# A minibinder against the ribonuclease P protein

The target was the protein component of ribonuclease P from Verrucomicrobiota, part of the enzyme that trims precursor tRNA. Its site combined a helix bearing Phe31 and Val34, strands bearing Arg47, Val100 and Val102, and basic edges around Arg24, Arg26, Arg67 and Arg68.

Target sequence: MSKSTSPDTPRPNNGRLRFPKSARLRNSGDFTRVRDQGKASQTRLLRVGILRSDDVFNARIGIITSRRVGGAVIRSKVRRRLREIVRLCRETMSPGASVVIVAKSAAATATFEELKSEWLLLARRLSILPSAE

Starting binder, 66 residues in three helices: SDEEDQIFFLLTLALDALENGDPEEVEAGKEAFYELKRSYTPKSPEARRDIEELSREIEEAMKKHQ

Here is the predicted structure of the unmutated complex.
């Protein structure tokens, strides 16, 4: 399918190959903004970063698997699991945030429940999801 | 540490710029990588190993734009 066409159209739900536009590095000002305003944390299986933006969008999620997670099949499986885990909580996720999830090498052998548990921990720690009260 | 987690976040964005960006984003990604490499020293062997791994991916991506 050939791509359609607008280079500047926001795509909160269409997160094809790229992070949200507000999280991209296009110049030194973007680097400084992410350095000063971004937040991140990690566990054994995952790293998660968030950038809040004055341009309020629905949360957009990038999921990255490094080559150390495994071959293409393994990386694709881990990515699909993470997408499903995020989908299950999407209605409660904080709006106006650009979120990046990076699977670490240990994620290759993690169970779905382990990935979900660590995502929820990190998402609450970073205020992507509300704290359980 | 929070500082180390932020460094990884920035390196991840640099990698995305280098793998998927237009020429302007590619240059910004390169500059971000060199700034981070120059300005940050890992505080633990684990952080050093993880940063070195991500840095190798970034360096590989930069070669594709030469």
């Amino acid at each position: 399918m050939s791509k359609s066409t607008s280079p500047d159209t926001p795509r909160p739900n269409n997160g094809r190959l790229r992070f949200p536009k507000s999280a991209r590095l296009r110049n030194s000002g973007d680097f400084t903004r992410v350095r000063d305003q971004g937040k991140a944390s990690q566990t054994r299986l995952l790293r998660v970063g968030i950038l809040r933006s004055d341009d309020v969008f629905n949360a957009r999620i990038g999921i990255i698997t490094s080559r150390r997670v495994g071959g293409a099949v393994i990386r694709s499986k881990v990515r699909r699991r993470l997408r499903e885990i995020v989908r299950l909580c999407r209605e409660t996720m904080s709006p106006g945030a650009s979120v990046v999830i990076v699977a670490k090498s240990a994620a290759a052998t993690a169970t779905f429940e382990e990935l979900k548990s660590e995502w929820l921990l990190l998402a609450r720690r970073l205020s992507i999801l509300p704290s359980a009260e | 540490s929070d500082e180390e987690d932020q460094i990884f976040f920035l390196l991840t964005l640099a990698l995305d710029a280098l793998e998927n960006g237009d020429p302007e984003e590619v240059e910004a990604g390169k500059e971000a990588f060199y700034e981070l490499k120059r300005s940050y020293t890992p505080k633990s062997p684990e952080a050093r190993r993880d940063i070195e791994e991500l840095s190798r991916e970034i360096e590989e991506a930069m070669k594709k734009h030469q």

All structures and changes in binding described here were predicted, not measured.

## The Phe31 helix and neighbouring strands

Trial 1 made L13K in the binder's first helix, where Leu13 packed against target Leu25 and Val34. The variant was predicted to bind far more weakly than the starting sequence, which remained the working design. No reliable pose emerged, plausibly because a charged amine is costly to bury among nonpolar side chains.

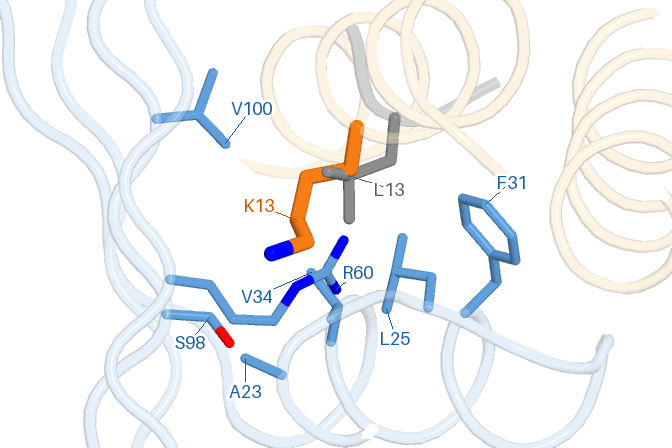
L13K near target Leu25, Phe31 and Val34, with the old side chain gray, the new one orange and target residues blue. The close-ups each come from a single predicted structure, whose polar contacts are dashed; the text counts only contacts that most of the models share.

Trial 2 made A32L in the second helix, where Ala32 rested on target Phe31. In the prediction it underperformed the working design. Leu32 reached target Leu25 as well as Phe31, but binder Glu25 stopped packing on target Arg26. The added bulk may have shifted a closely fitted helix.

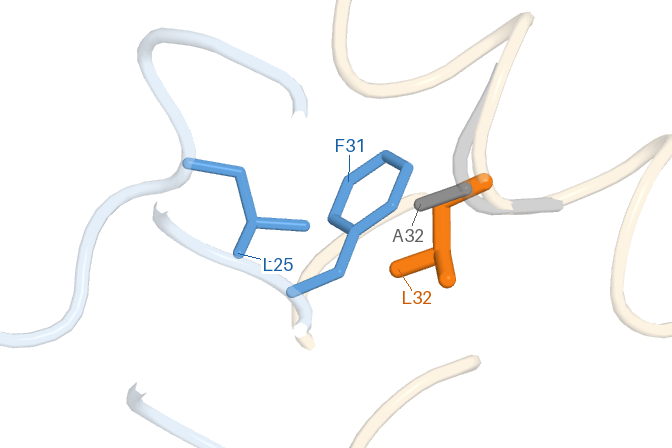
A32L beside target Leu25 and Phe31.

Trial 3 combined T12I and E57N. Binder Thr12 lay against target Val102, while Glu57 grazed target Ser66 and Arg67. With both in place, the binder was expected to match the working design, and neither was kept. Ile12 added target Phe19 and Asn57 brushed Arg67, with no evident net benefit.

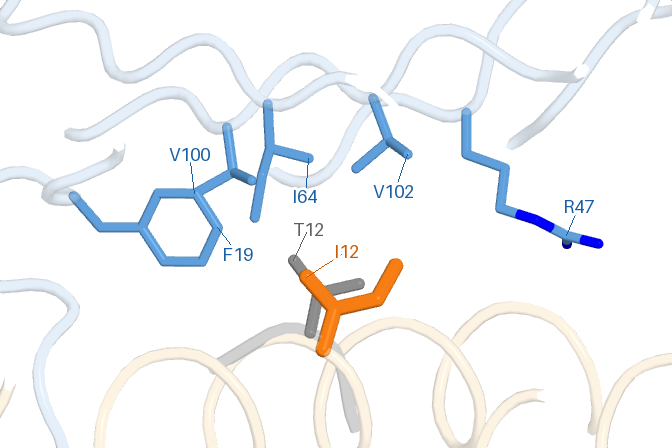
T12I among target Phe19, Arg47, Ile64 and Val102.

Trial 4 made F8L, where binder Phe8 leaned on target Arg47. The modelled complex suggested tighter binding, and F8L entered the working design. Leu8 still met Arg47, while binder Gln6 gained packing on target Lys39 and binder Glu25 lost its packing on target Arg26. The smaller side chain may have let the first helix settle more comfortably.

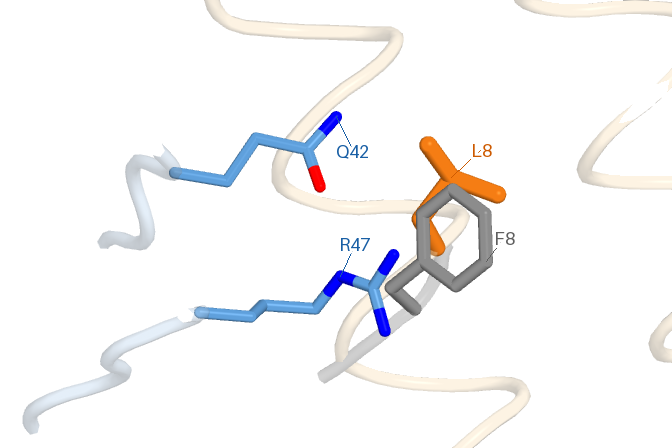
F8L beside target Gln42 and Arg47.

## The Arg26 loop and the stretch from Phe31 to Ala40

Trial 5 paired L10F with A28V. Binder Leu10 touched target Phe31, Val34 and Arg35, and binder Ala28 touched target Leu25, Arg26 and Asn27. Predicted binding was much weaker than the working design's. Phe10 kept the same partners, but Val28 lost Arg26, as did the salt bridges from binder Glu24 and Glu25. Either enlargement could have displaced the binder from that loop, despite a new bridge from binder Glu35 to target Arg35.

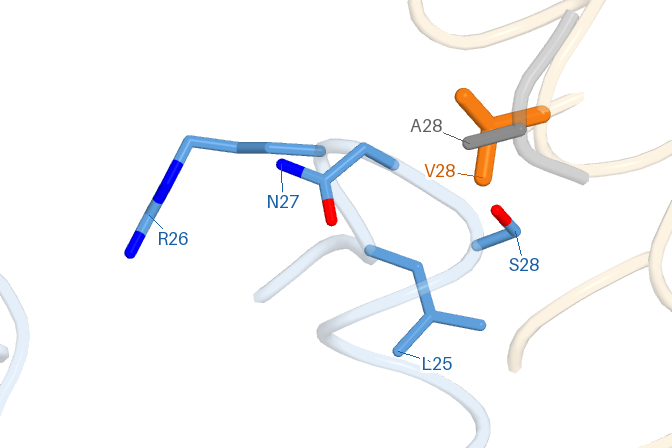
A28V against target Leu25, Arg26, Asn27 and Ser28.

Trial 6 combined Q6E and E25D. Binder Gln6 hydrogen-bonded to the backbone of target Val34, Gly38 and Ala40, and binder Glu25 formed salt bridges with target Arg24 and Arg26. The pair fell far below the working design in the prediction. Asp25 retained both bridges, whereas Glu6 made only glancing contact. Glutamate cannot donate hydrogen bonds to backbone carbonyls, a likely explanation, although neither substitution was tested alone.

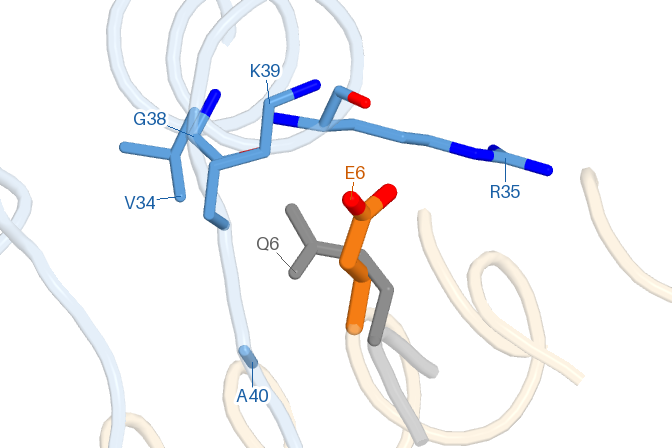
Q6E near target Val34, Gly38, Lys39 and Ala40.

Trial 7 made L36Y, where binder Leu36 contacted target Phe31. With tyrosine there, computed binding matched the working design, which stayed unchanged. Tyr36 found no stable partner, but binder Ala14 and Ala28 picked up target Phe31, perhaps offsetting this and some lost contact with target Arg26.

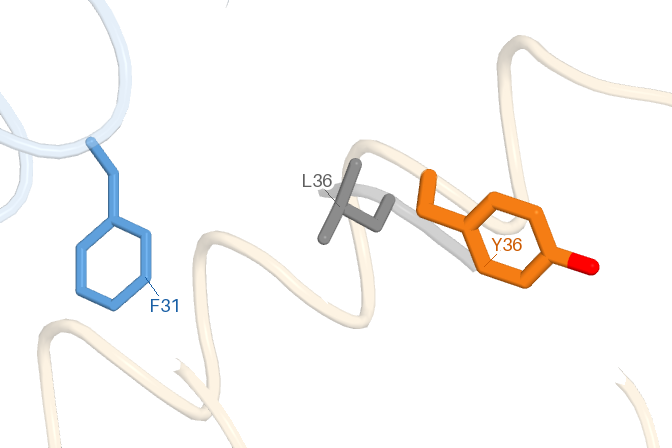
L36Y beside target Phe31.

Trial 8 made Q6N, shortening the binder amide that bonded to the target backbone at Val34, Gly38 and Ala40. The model suggested essentially unchanged binding, and glutamine was retained. Asn6 kept the bond to Ala40, so an amide with less reach appeared sufficient.

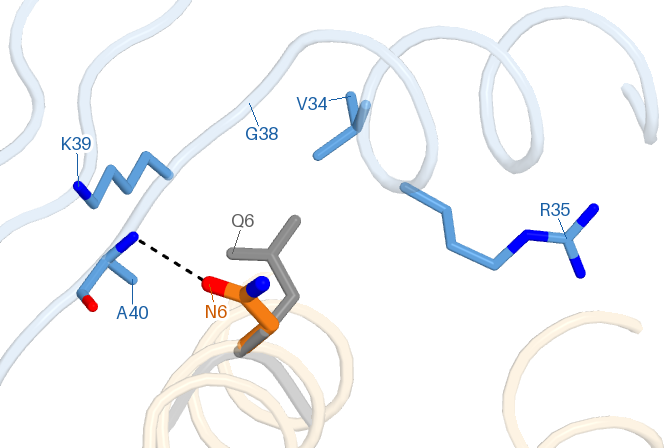
Q6N near target Val34, Gly38 and Ala40.

Trial 9 combined the reversion L8F with L10D. Binder Leu8 sat on target Arg47, and Leu10 on target Phe31, Val34 and Arg35. The variant was predicted to bind far more weakly than the working design and could not be placed with confidence. Besides undoing an earlier gain, it probably pushed a carboxylate against a largely nonpolar surface.

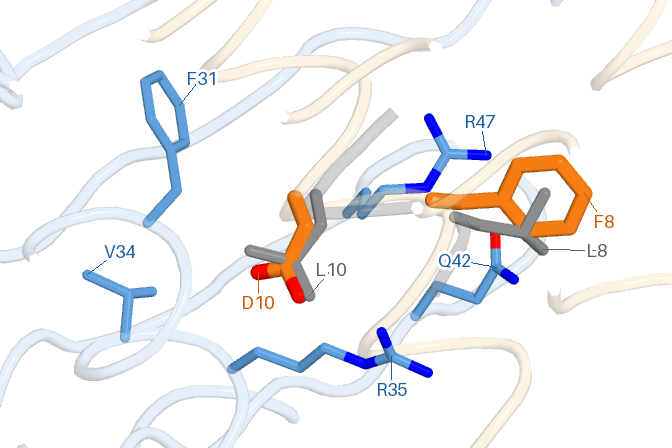
L10D and L8F with target Phe31, Val34, Arg35, Gln42 and Arg47.

Trial 10 paired A14W with E35M. Binder Ala14 only skimmed target Leu25, as binder Glu35 did target Phe31. The pair was computed to underperform the working design. Neither larger side chain held a target contact, and binder Glu24 lost its bridge to target Arg26. Binder Phe9 and Leu13 gained target Leu51, suggesting a shifted fit that cost more than it returned.

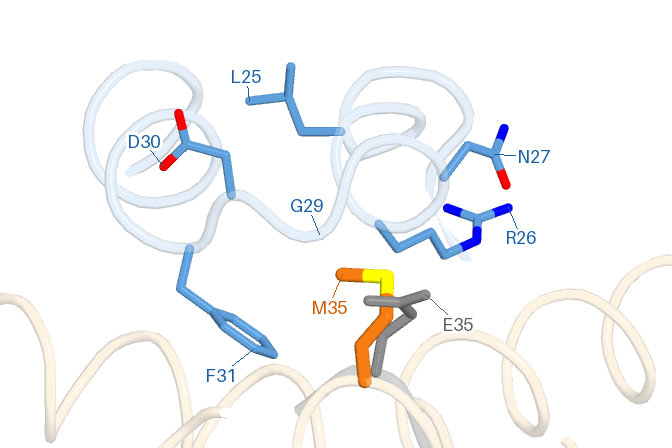
E35M near target Asn27, Asp30 and Phe31, with the old binder laid onto the new pose.

## The face of the sheet

Trial 11 combined T12Y and E57Q. Binder Thr12 hydrogen-bonded to target Arg47 and touched Val102, while binder Glu57 lay against target Arg68. With these substitutions, predicted binding fell far short of the working design. Tyr12 reached target Phe19, Ile64 and Val102 but gave up the Arg47 bond, and Gln57 moved to target Arg67. The ring may have crowded binder Asp16 off target Ile64, though its effect was not isolated.

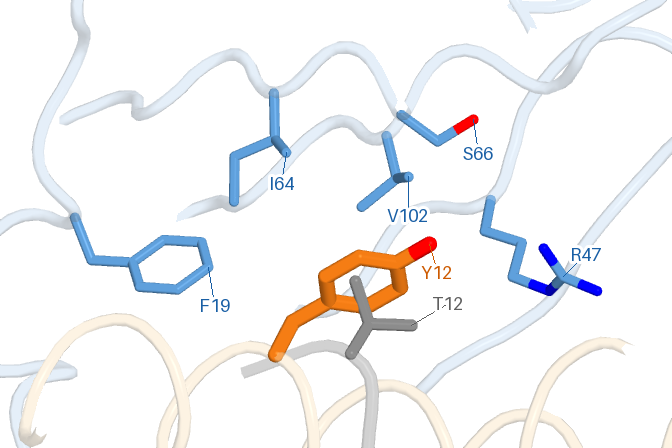
T12Y among target Phe19, Arg47, Ile64 and Val102.

Trial 12 made F9L, where binder Phe9 covered target Val34, Ala40, Arg47, Val48, Gly49 and Val100. The modelled complex indicated about the same binding, and phenylalanine stayed. Leu9 lost Val34 and Val48 but held the rest, implying that this pocket did not require an aromatic ring.

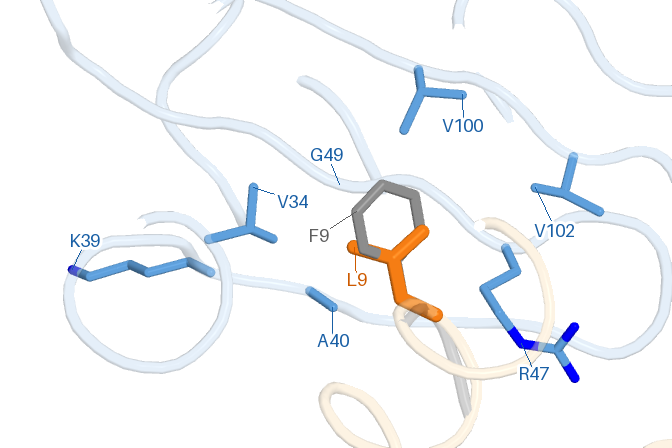
F9L among target Val34, Ala40, Arg47, Gly49 and Val100.

## Leu25 and the Arg35 edge

Trial 13 combined A17Q and K64A, at binder positions that had no persistent target contact. The variant was predicted to bind more tightly, and both substitutions joined the working design. Gln17 packed against target Arg24, Leu25 and Phe31 and hydrogen-bonded to the Leu25 backbone, while Ala64 remained uninvolved. The new contacts offered a likely reason, but removing a positive charge near a basic target could also have helped.

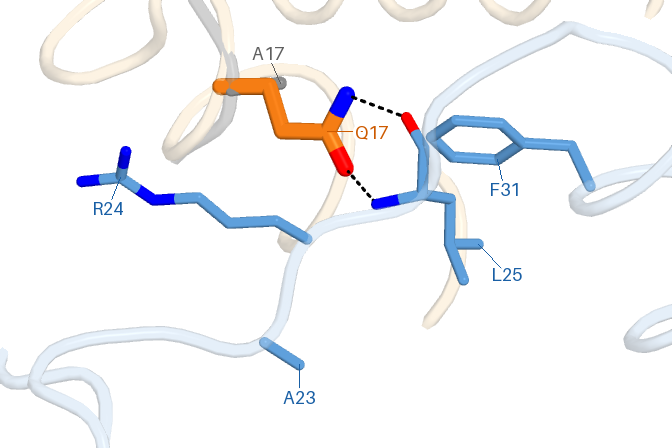
A17Q beside target Ala23, Arg24, Leu25 and Phe31.

Trial 14 paired Q6N with S39T. Binder Gln6 held its backbone bonds and touched target Arg35 and Lys39, while binder Ser39 hydrogen-bonded to Arg35. The pair's predicted standing was level with the working design, and it was not adopted. Asn6 bonded to the backbone of target Gly38 and Ala40, and Thr39 kept the Arg35 bond, apparently preserving both polar roles.

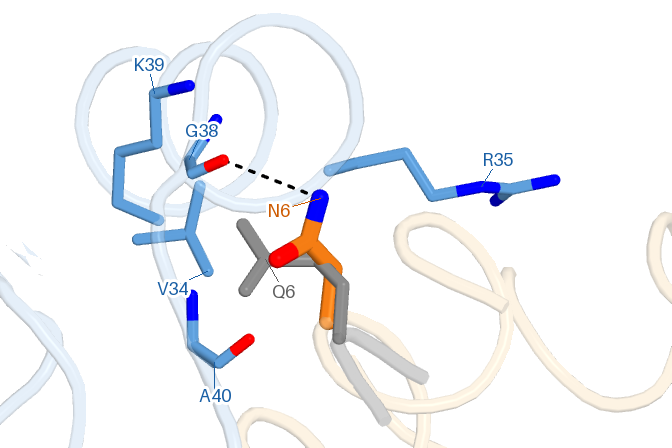
Q6N alongside target Arg35, Gly38, Lys39 and Ala40.

Trial 15 combined Q6N with A32L, changing the same binder glutamine and the alanine on target Phe31. With both in place, the binder was expected to do far worse than the working design. Asn6 still bonded to the target backbone and Leu32 still met Phe31, but binder Ala14 and Gln17 lost that ring, and binder Asp5 lost its bond to target Gln42. The earlier single substitutions pointed to crowding by Leu32 as the likelier cause.

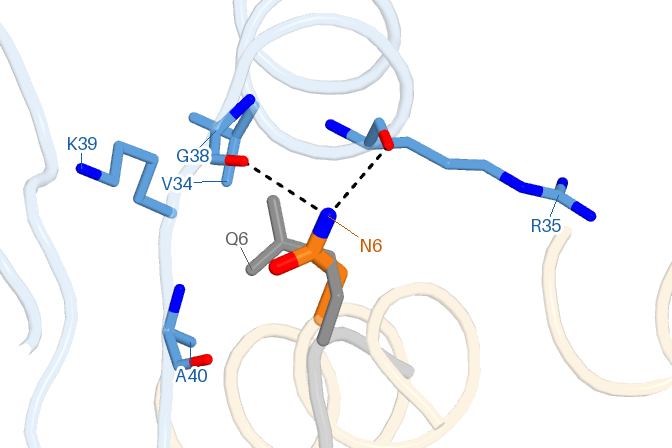
Q6N with target Val34, Arg35, Gly38 and Ala40.

## Around Arg47, Arg68 and Phe31

Trial 16 made D50Q and E57N in the binder's third helix. Asp50 had no regular partner, and Glu57 formed a salt bridge with target Arg68. The model suggested tighter binding, and both were carried forward. Gln50 hydrogen-bonded to target Gln42 and Arg47, while Asn57 scarcely reached Arg68. Binder Glu19 took up a bridge to Arg68, and both it and binder Asn20 gained hydrogen bonds to target Arg67. Glutamine's longer reach may have helped, but the two contributions were not separated.

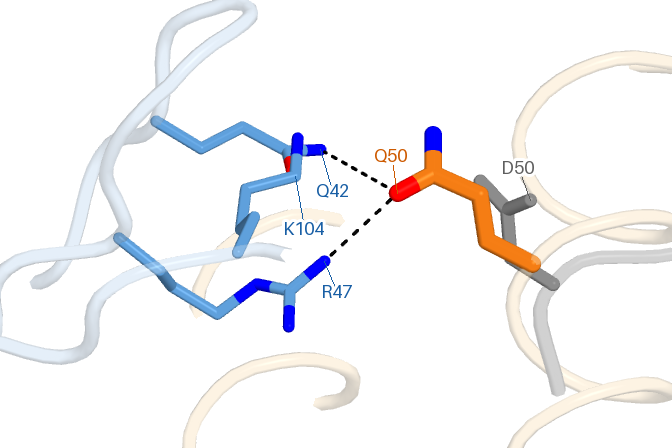
D50Q near target Gln42, Arg47 and Lys104.

Trial 17 made A14T, where binder Ala14 now packed against target Phe31. Predicted binding was weaker than the working design's, so alanine stayed. Thr14 only grazed Phe31, binder Leu13 lost that ring, and binder Glu19 and Asn20 lost their hydrogen bonds to target Arg67. A branched, polar side chain probably fitted this spot less well than a methyl group.

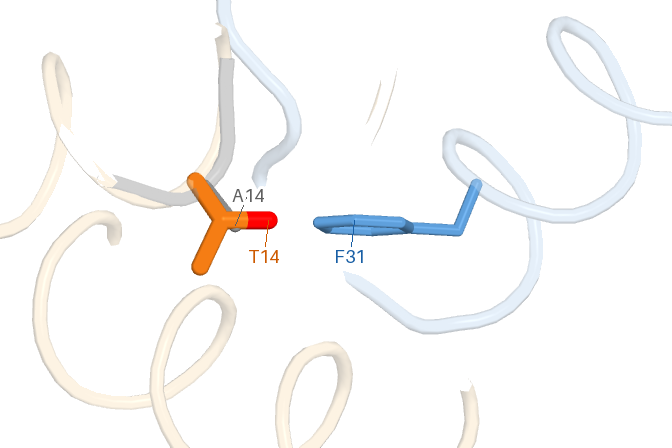
A14T beside target Phe31.

## The whole interface

The best design came from trial 16 and carried F8L, A17Q, D50Q, E57N and K64A. It was predicted to bind far better than the start, with a confidently modelled interface.

Final sequence: SDEEDQILFLLTLALDQLENGDPEEVEAGKEAFYELKRSYTPKSPEARRQIEELSRNIEEAMKAHQ

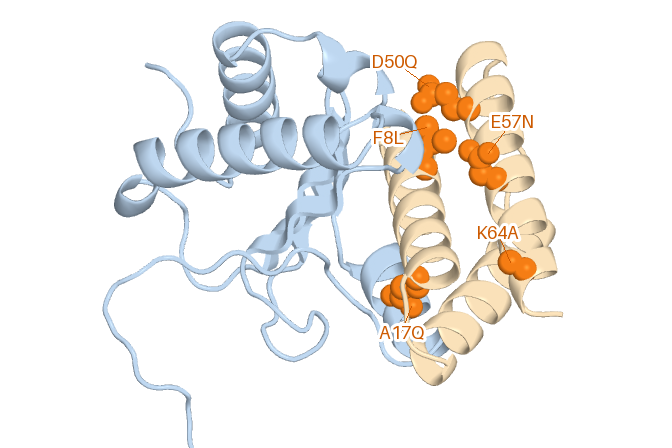
The final complex, with the target pale blue, the binder pale orange and side chains that differ from the start as orange spheres.

The predictions favored a nonpolar face on the binder's first helix: leucine over phenylalanine at position 8, either of them at 9, and leucines at 10 and 13 against the target's Phe31 helix. Alanine was preferred at binder positions 14 and 32, and possibly at 28. Position 12 appeared to accept threonine or isoleucine.

Around that core, they favored neutral amides on the binder: glutamine or asparagine at 6 for the target backbone near Ala40, Gln17 for the target's Leu25 backbone, and Gln50 for target Gln42 and Arg47, although the last two each arrived with a second substitution. Binder Asp16, Glu19, Asp22, Glu24 and Glu25 paired with the target's flanking arginines.

The predictions argued most directly against lysine at binder position 13, leucine at 32 and threonine at 14. Paired substitutions also cast doubt on acids at 6 and 10 and on aromatic rings at 10, 12 and 14. Added nonpolar bulk often gained a local contact in the models while disturbing others, especially those to the target's Arg24 and Arg26 loop.